# Mutating a minibinder against a MazG family protein

The target is a MazG family protein, or possibly one domain of it.

Target sequence: MGTMDKIIKLSMENEKSLEQIALKMSEEVGEVSQALLSHLKASGSEYKKLGAEDVIEECVDVMIVAYSLIFKLGGNNSDIHRLTREKVDKWEEKVRG

Starting binder: SNLSKKEKEIFAQLEALAGKEKGYLSQARFLVDLLEDNEGDKKKEAEIRKELAKVFAALAKTAKEAAKLFAELAKEGGDSSAANFDDLFDFN

Structure prediction before any mutation:
């Protein structure tokens, strides 16, 4: 079983409301900002790499919670791939002109 | 200008925003708990959701302000690629 399939199963077994999932996502985004602030305060010194792993970890937490919300709303992997491709294509078009 | 002075000011502003964010998160947590406590009361649920939407909007605004300050911090660190943020993340 792939990791995305595990996220789907865990999300559908989760009895959290959409509001609880949205709150969790907001909390994890706050953790990203706090981890980044700590990392940047240290990065001008000899410990520049210190804390980067914490930032990456919090970003992964945000991604997992966002997937859970998508799946709770009835989205699937095909929706994610299609929408990601569409959004990235539009982003590339605006960067390149 | 001097990186330590300007960086110190930017960090202070980010810390102030982090404090504001924690306050909004506490408000949102209280409202989510209140929503659970009033399950089945459709009128109360609607009122609580309206207030919760305002708190989520405030969190989004705080996140946008923080993003601008992180961009300013990157510029003070010698990365002046201004095109790397809002213009590069336009998905529409």
């Amino acid at each position: 079983m792939g990791t995305m399939d595990k996220i789907i199963k865990l999300s559908m077994e989760n009895e959290k409301s959409l509001e609880q999932i949205a709150l969790k996502m907001s909390e994890e985004v706050g953790e990203v900002s706090q981890a980044l602030l700590s990392h940047l305060k240290a990065s001008g010194s000899e410990y520049k790499k210190l804390g980067a792993e914490d930032v990456i970890e919090e970003c992964v937490d945000v991604m997992i919670v966002a997937y859970s919300l998508i799946f709770k709303l009835g989205g699937n992997n095909s929706d994610i791939h299609r929408l990601t491709r569409e959004k990235v294509d539009k982003w590339e078009e605006k960067v390149r002109g | 200008s001097n990186l330590s002075k300007k960086e110190k000011e930017i960090f202070a502003q980010l810390e102030a925003l982090a404090g504001k964010e924690k306050g909004y998160l506490s408000q949102a947590r209280f409202l989510v708990d209140l929503l659970e406590d009033n399950e089945g009361d459709k009128k109360k649920e609607a009122e609580i959701r309206k207030e919760l939407a305002k708190v989520f909007a405030a969190l989004a605004k705080t996140a946008k302000e923080a993003a601008k300050l992180f961009a300013e911090l990157a510029k003070e660190g010698g990365d002046s690629s201004a095109a790397n943020f809002d213009d590069l993340f336009d998905f529409n």

Every structure here is computed, and every effect comes from comparing predicted interfaces rather than from measurement.

## Ile10Leu, Phe11Ile, Leu25Lys and Ser80Glu

The first mutant has leucine in place of Ile10, isoleucine in place of Phe11, lysine in place of Leu25 and glutamate in place of Ser80. In the binder's first helix, Phe11 rests against target Leu37, Leu40 and Lys41, and Leu25 against target Ser26 and Glu27. The other two make no lasting contact.

With these mutations in place, the binder is predicted to underperform the starting design, which remains the reference. It has no reliable placement on the target, so we cannot read new contacts or single out a cause.

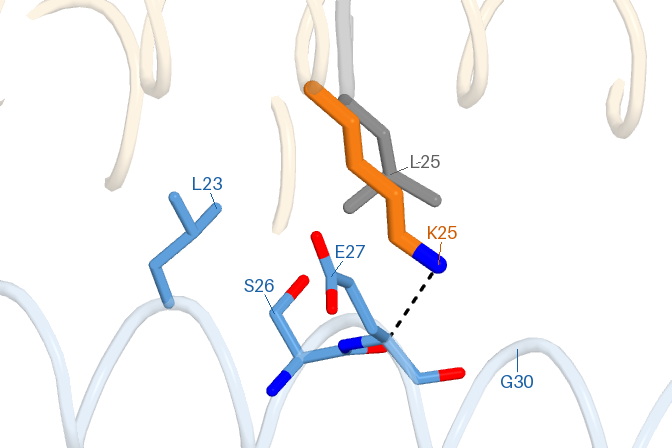
Lysine in place of Leu25 near target Leu23, Ser26 and Glu27, with the old side chain gray, the new one orange and target residues blue. Dashes in these pictures mark polar contacts in a single prediction; a bond that most other predictions lack is treated as absent in the text.

## Phe11Leu, Arg29Met, Val32Asn and Glu36Asp

The first helix takes leucine in place of Phe11, methionine in place of Arg29, asparagine in place of Val32 and aspartate in place of Glu36. Arg29 forms a salt bridge with target Glu27 and, like Val32, lies against target Leu23. Val32 also touches target Gln20, to which Glu36 hydrogen-bonds.

If tested, this mutant is expected to come out behind the reference. Its position is again uncertain. Losing a ring, a charge and a hydrophobic side chain together may be too much.

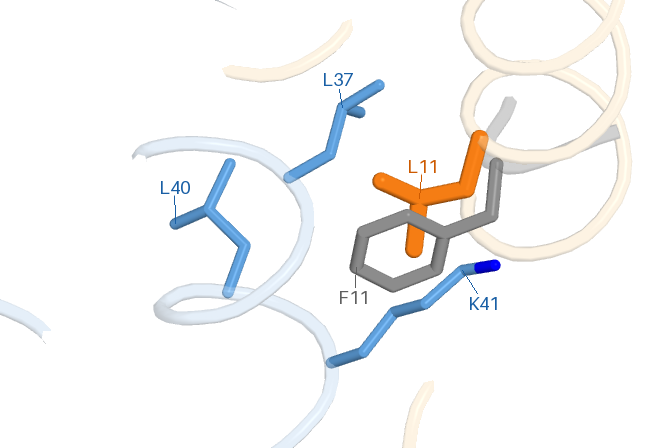
Leucine in place of Phe11, with target Leu37, Leu40 and Lys41.

## Glu36Lys

Lysine in place of Glu36 reverses the charge on the binder residue that hydrogen-bonds to target Gln20.

My guess from the predictions is that binding is unchanged, and the reference stays. The lysine only grazes Gln20, so the hydrogen bond appears dispensable.

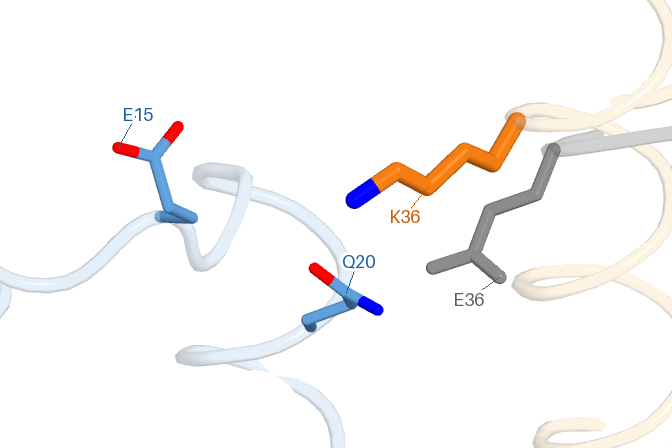
Lysine in place of Glu36, with target Glu15 and Gln20.

## Leu25Lys, Leu35Asn, Arg49His and Asn92Leu

Here the binder has lysine in place of Leu25, asparagine in place of Leu35, histidine in place of Arg49 and leucine in place of Asn92. Leu25 sits on target Ser26 and Glu27. Leu35 and the second helix's Arg49 meet target Glu19, by packing and a salt bridge respectively. Terminal Asn92 brushes target lysines.

This binder is predicted to underperform the reference, and no dependable complex emerges. Lys25 is shared with the first mutant, but it is never tested alone.

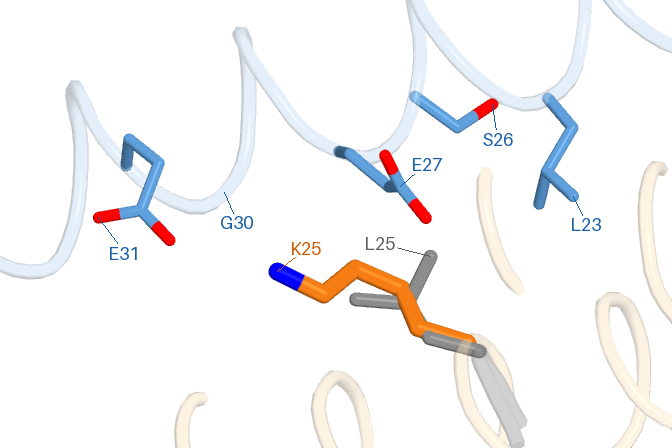
Lysine in place of Leu25, with target Leu23, Ser26, Glu27 and Gly30.

## Glu21Tyr, Phe56Trp, Ala66Glu and Asp87Lys

This mutant has tyrosine in place of Glu21, tryptophan in place of Phe56, glutamate in place of Ala66 and lysine in place of Asp87. Phe56, in the second helix, contacts target Ala22 and Leu23. Glu21, in the first, skims target Gly30 and Gln34, while Ala66 and Asp87 have no regular partner.

Against the reference, the predicted advantage goes to the mutant by a wide margin, and it becomes the new reference. Tyr21 covers target Gly30 and hydrogen-bonds to the backbone of target Ser26. Trp56 also bonds to Ser26 and lies on target Glu19 and Ala22. Glu66 and Lys87 make only glancing contacts. Rings bearing hydrogen-bond donors plausibly suit this stretch of small target residues, though the gain belongs to the whole set.

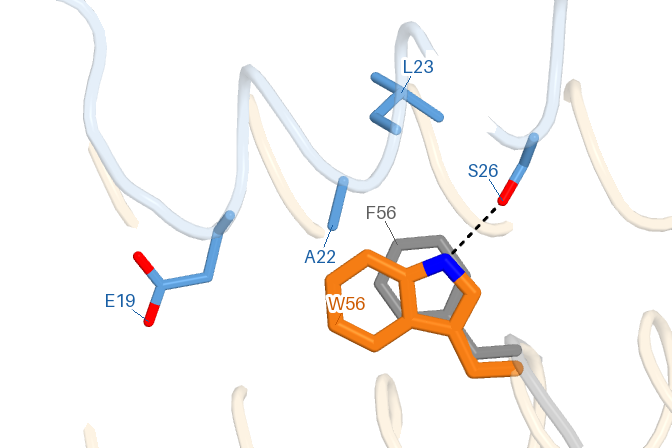
Tryptophan in place of Phe56, with target Glu19, Ala22, Leu23 and Ser26.

## Leu88Gln

In the binder's tail, glutamine goes in place of Leu88, whose backbone hydrogen-bonds to target Trp91.

The computed verdict on binding is an improvement, and Gln88 is carried forward. Its side chain now bonds to Trp91. Binder Asp90 adds a backbone bond to that tryptophan, and binder Asn84 packs against target Val95 and bonds to its backbone. The amide may help settle the whole tail.

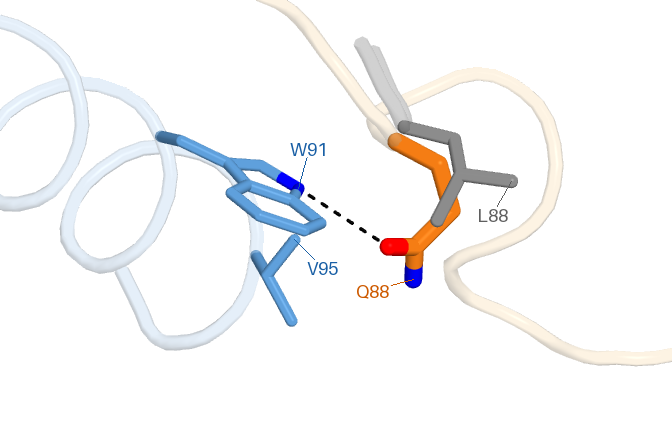
Glutamine in place of Leu88, with target Trp91 and Val95.

## Leu14Phe, Leu35Tyr, Trp56Met and Asn84Gln

Next come phenylalanine in place of Leu14, tyrosine in place of Leu35, methionine in place of Trp56 and glutamine in place of Asn84. The old residues touch target Leu37, Glu19, the Glu19-to-Ser26 patch and Val95, respectively.

With these in place, the binder is predicted to fall far short of the reference. Phe14 keeps Leu37 and adds target Ser33, but Tyr35 disengages, Met56 scarcely reaches Ser26 and Gln84 only brushes Val95. The combined losses probably outweigh the added packing.

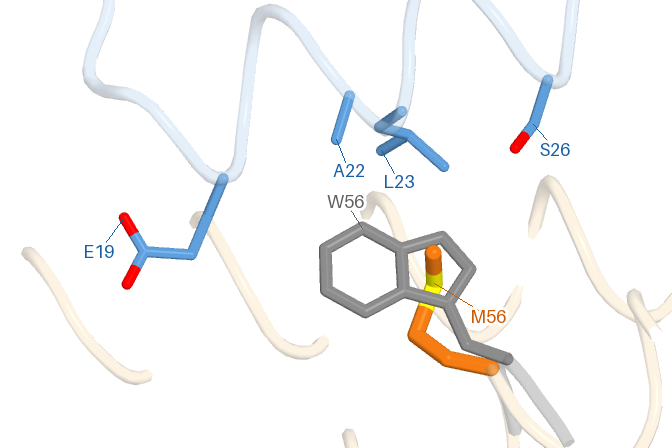
Methionine in place of Trp56, with target Glu19, Ala22, Leu23 and Ser26.

## Phe11Tyr, Glu36Pro, Phe70Lys and Asn84Ser

The mutations are tyrosine in place of Phe11, proline in place of Glu36, lysine in place of Phe70 and serine in place of Asn84. Together, Phe11 and the second helix's Phe70 cover target Leu36, Leu37, Leu40 and Lys41. Glu36 bonds to target Gln20, and Asn84 to target Val95.

If tested, this mutant is expected to finish far behind the reference. Tyr11 keeps only Leu40, Lys70 grazes Leu36, and Pro36 and Ser84 lose contact. Uncovering the leucines is a likely cost, and proline may also disturb the helix.

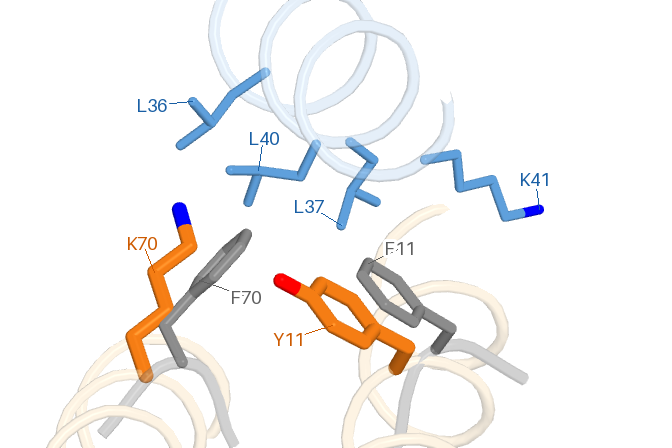
Tyrosine in place of Phe11 and lysine in place of Phe70, with target Leu36, Leu37, Leu40 and Lys41.

## Arg29Phe

Phenylalanine in place of Arg29 swaps out the binder residue that lies along target Leu23 and pairs with target Glu27.

My reading of the prediction is that binding weakens. The ring touches both residues and nearby packing shifts, but the salt bridge is gone. Charge pairing seems to matter more here than bulk.

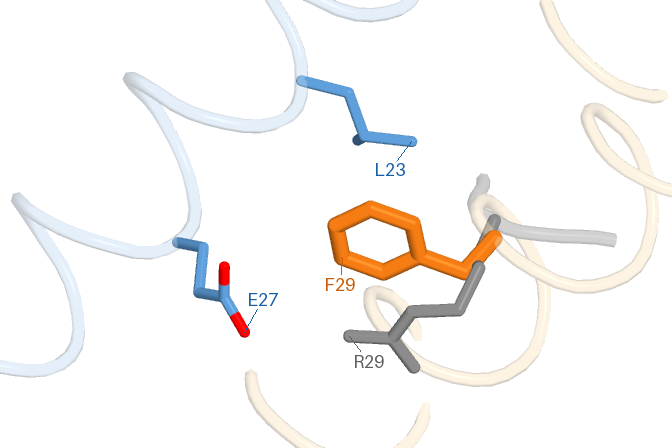
Phenylalanine in place of Arg29, with target Leu23 and Glu27.

## Phe89Lys

The tail receives lysine in place of Phe89, which rests against target Trp91.

The binder with Lys89 is predicted to underperform the reference. The lysine finds no partner, binder Asn84 lets go of target Val95, and binder Lys87 leaves target Lys94. Ring-to-ring packing probably anchors the tail, and a positive charge may be unwelcome near the target's lysines.

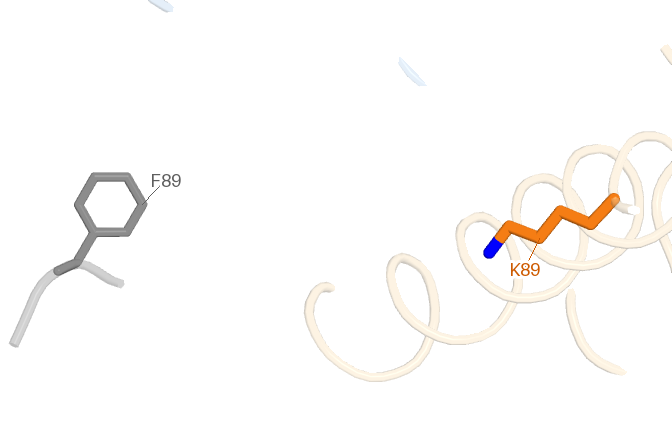
Lysine in place of Phe89, with the old binder superimposed on the new pose.

## Ala18Ile

In the first helix, isoleucine goes in place of Ala18, which just reaches target Gln34.

Compared with the reference, the mutant has the predicted advantage, so Ile18 is kept. It contacts target Ser33, Gln34 and Leu37, and binder Glu66 gains a hydrogen bond to Ser33. A larger side chain apparently fills space that alanine leaves open.

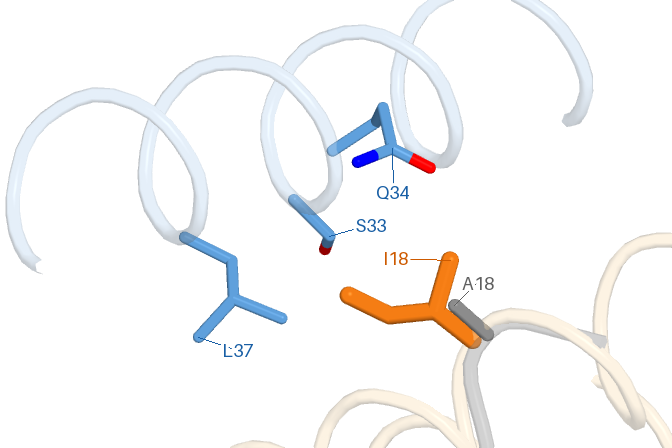
Isoleucine in place of Ala18, with target Ser33, Gln34 and Leu37.

## Leu3Phe, Leu31Phe, Phe89Tyr and Asn92Asp

This mutant has phenylalanine in place of both Leu3 and Leu31, tyrosine in place of Phe89 and aspartate in place of Asn92. Neither leucine holds a target contact. Phe89 meets target Trp91, and Asn92 skims target Lys90 and Lys94.

The predicted verdict is improved binding, and all four mutations join the reference. Phe3, in the N-terminal loop, reaches target Lys41, while Phe31 stays clear of the target. Tyr89 keeps Trp91, and Asp92 still only skims the lysines. Binder Asn84 loses its hydrogen bond. New packing and a complementary charge could each help, but neither is isolated.

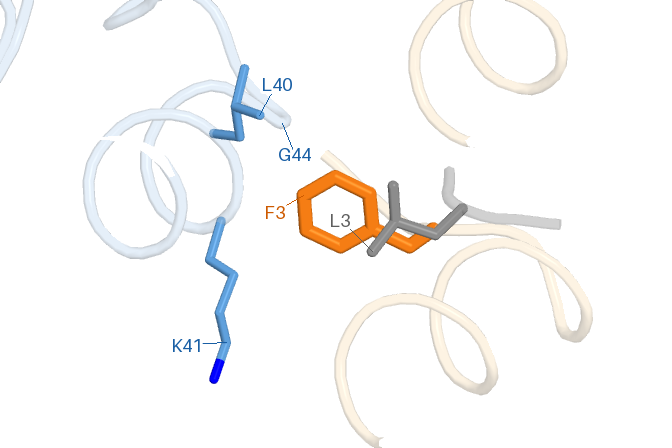
Phenylalanine in place of Leu3, with target Leu40, Lys41 and Gly44.

## Glu15Asp

Aspartate in place of binder Glu15 shortens a first-helix acid that touches target Leu37 and pairs with target Lys41.

With Asp15 in place, the binder is predicted to match the reference, which keeps its glutamate. The Leu37 contact goes but the salt bridge survives, suggesting that length matters little here.

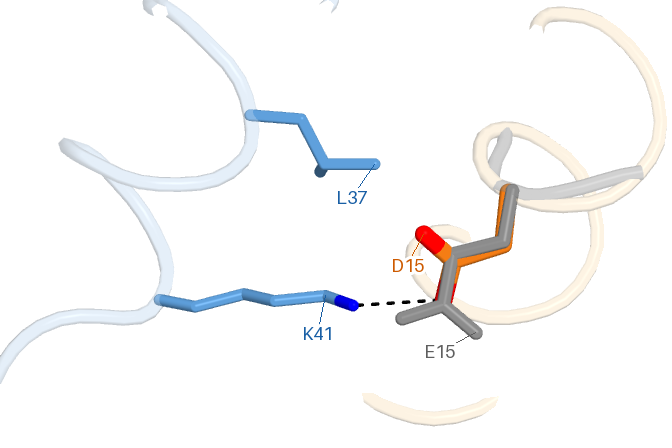
Aspartate in place of Glu15, with target Leu37 and Lys41.

## Arg29Leu

Leucine in place of Arg29 revisits the binder's contact with target Leu23 and its salt bridge to target Glu27.

If tested, this mutant is expected to trail the reference. Leucine keeps only Leu23. Neighboring binder residues gather on Leu23 too, while Leu35 and Leu52 leave target Glu19. As with phenylalanine, hydrophobic packing seems unable to replace the salt bridge.

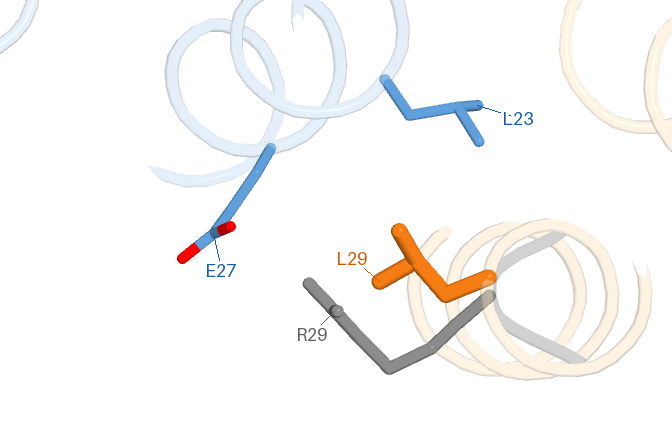
Leucine in place of Arg29, with target Leu23 and Glu27.

## Tyr21Ser

Serine goes in place of Tyr21, which lies over target Ser26 and Gly30 and bonds to the Ser26 backbone.

Going by the prediction, my guess is weaker binding. Serine makes no lasting contact. It also has a hydroxyl, but presumably lacks the reach to deliver it or to cover the surface that glycine leaves exposed.

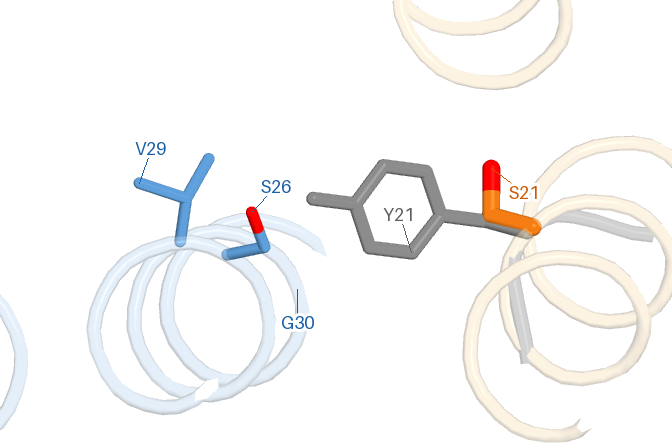
Serine in place of Tyr21, with target Ser26, Val29 and Gly30.

## Ile18Gln

Glutamine in place of Ile18 puts a polar residue where the binder meets target Ser33, Gln34 and Leu37.

The binder with Gln18 is predicted to match the reference, so isoleucine stays. Glutamine packs against Gln34 and Leu37 and hydrogen-bonds to both the side chain and backbone of Ser33. This partly polar site seems to reward size with either chemistry.

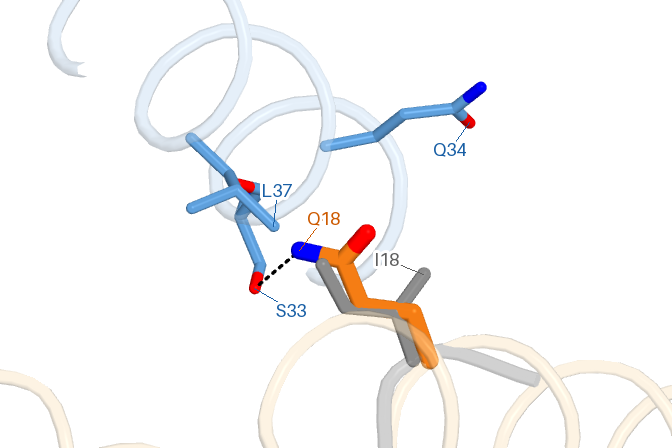
Glutamine in place of Ile18, with target Ser33, Gln34 and Leu37.

## Phe70Ala

Alanine in place of Phe70 trims the binder side chain spanning target Leu36, Leu37 and Leu40.

In predicted binding, the advantage goes to the reference. Alanine holds none of these contacts, which suggests that the leucine patch needs a large hydrophobic partner.

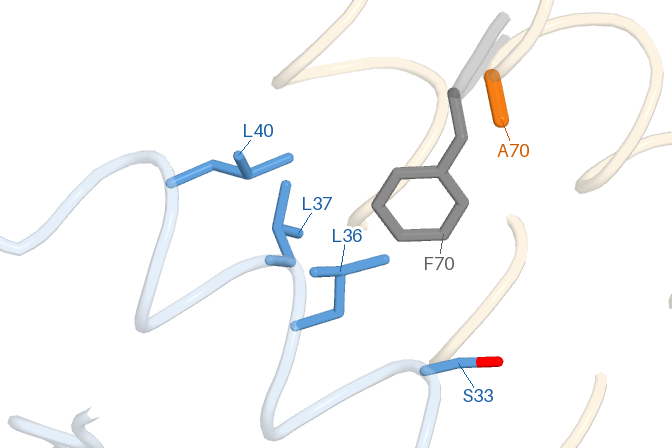
Alanine in place of Phe70, with target Ser33, Leu36, Leu37 and Leu40.

## Phe11Trp, Glu66Lys, Tyr89Trp and Asp92Asn

This mutant has tryptophan in place of both Phe11 and Tyr89, lysine in place of Glu66 and asparagine in place of Asp92. Phe11 contacts target Leu37 and Lys41, Tyr89 meets target Trp91, Glu66 bonds to target Ser33, and Asp92 skims target Lys90 and Lys94.

The computed verdict is much worse binding. Each new residue keeps its predecessor's partners, so these contacts do not explain the drop. Elsewhere, binder Phe3 leaves Lys41, Asn84 leaves target Val95, and Gln88 trades its side-chain bond to Trp91 for a backbone one. The bulkier rings may displace their neighbors.

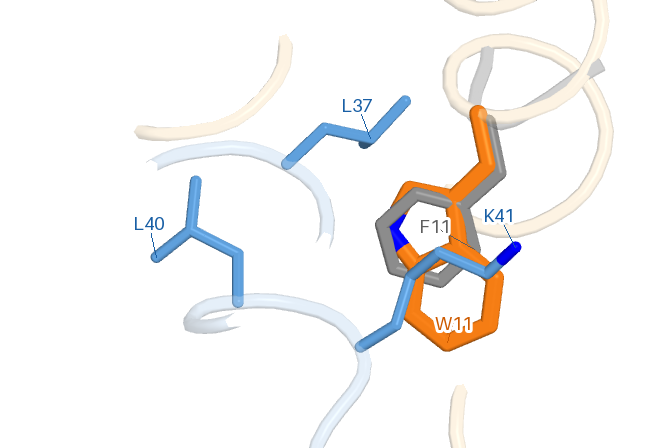
Tryptophan in place of Phe11, with target Leu37, Leu40 and Lys41.

## The final design

The best design overall carries Phe3, Ile18, Tyr21, Phe31, Trp56, Glu66, Lys87, Gln88, Tyr89 and Asp92. It is predicted to bind far better than the starting design, with a confidently modelled interface.

Final binder: SNFSKKEKEIFAQLEALIGKYKGYLSQARFFVDLLEDNEGDKKKEAEIRKELAKVWAALAKTAKEEAKLFAELAKEGGDSSAANFDKQYDFD

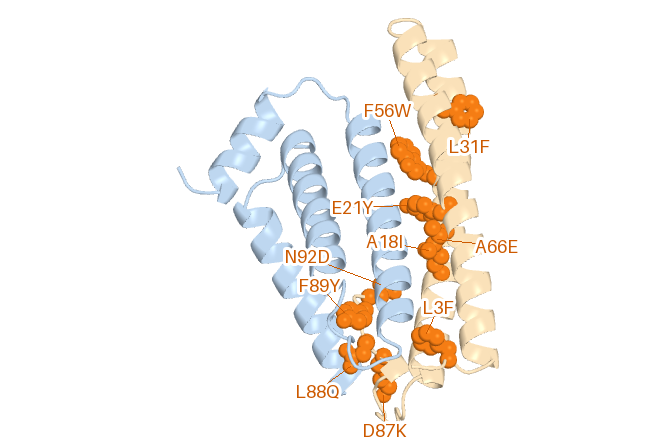
The final complex, with the target pale blue, the binder pale orange and side chains that differ from the start as orange spheres.

## What this target wants from a binder

The predictions favor large hydrophobic side chains over target Leu36, Leu37 and Leu40, supplied by binder Phe70 with Phe11 alongside. Beside them, binder position 18 does well with isoleucine or glutamine. Around target Ser26, they favor rings that can hydrogen-bond: binder Tyr21 and, on evidence from combined mutations only, Trp56.

Among the charges, binder Arg29 opposite target Glu27 is preferred to either hydrophobic replacement. Either acid serves at binder position 15 against target Lys41, and position 36 tolerates charge reversal. In the tail, the predictions favor glutamine at 88 and phenylalanine or tyrosine at 89, both facing target Trp91.

They argue against shrinking binder Tyr21 or Phe70, giving up the Arg29 salt bridge, or putting lysine at 89. Every mutant that replaces Phe11 is also predicted to fare worse, although each carries other mutations that could be responsible.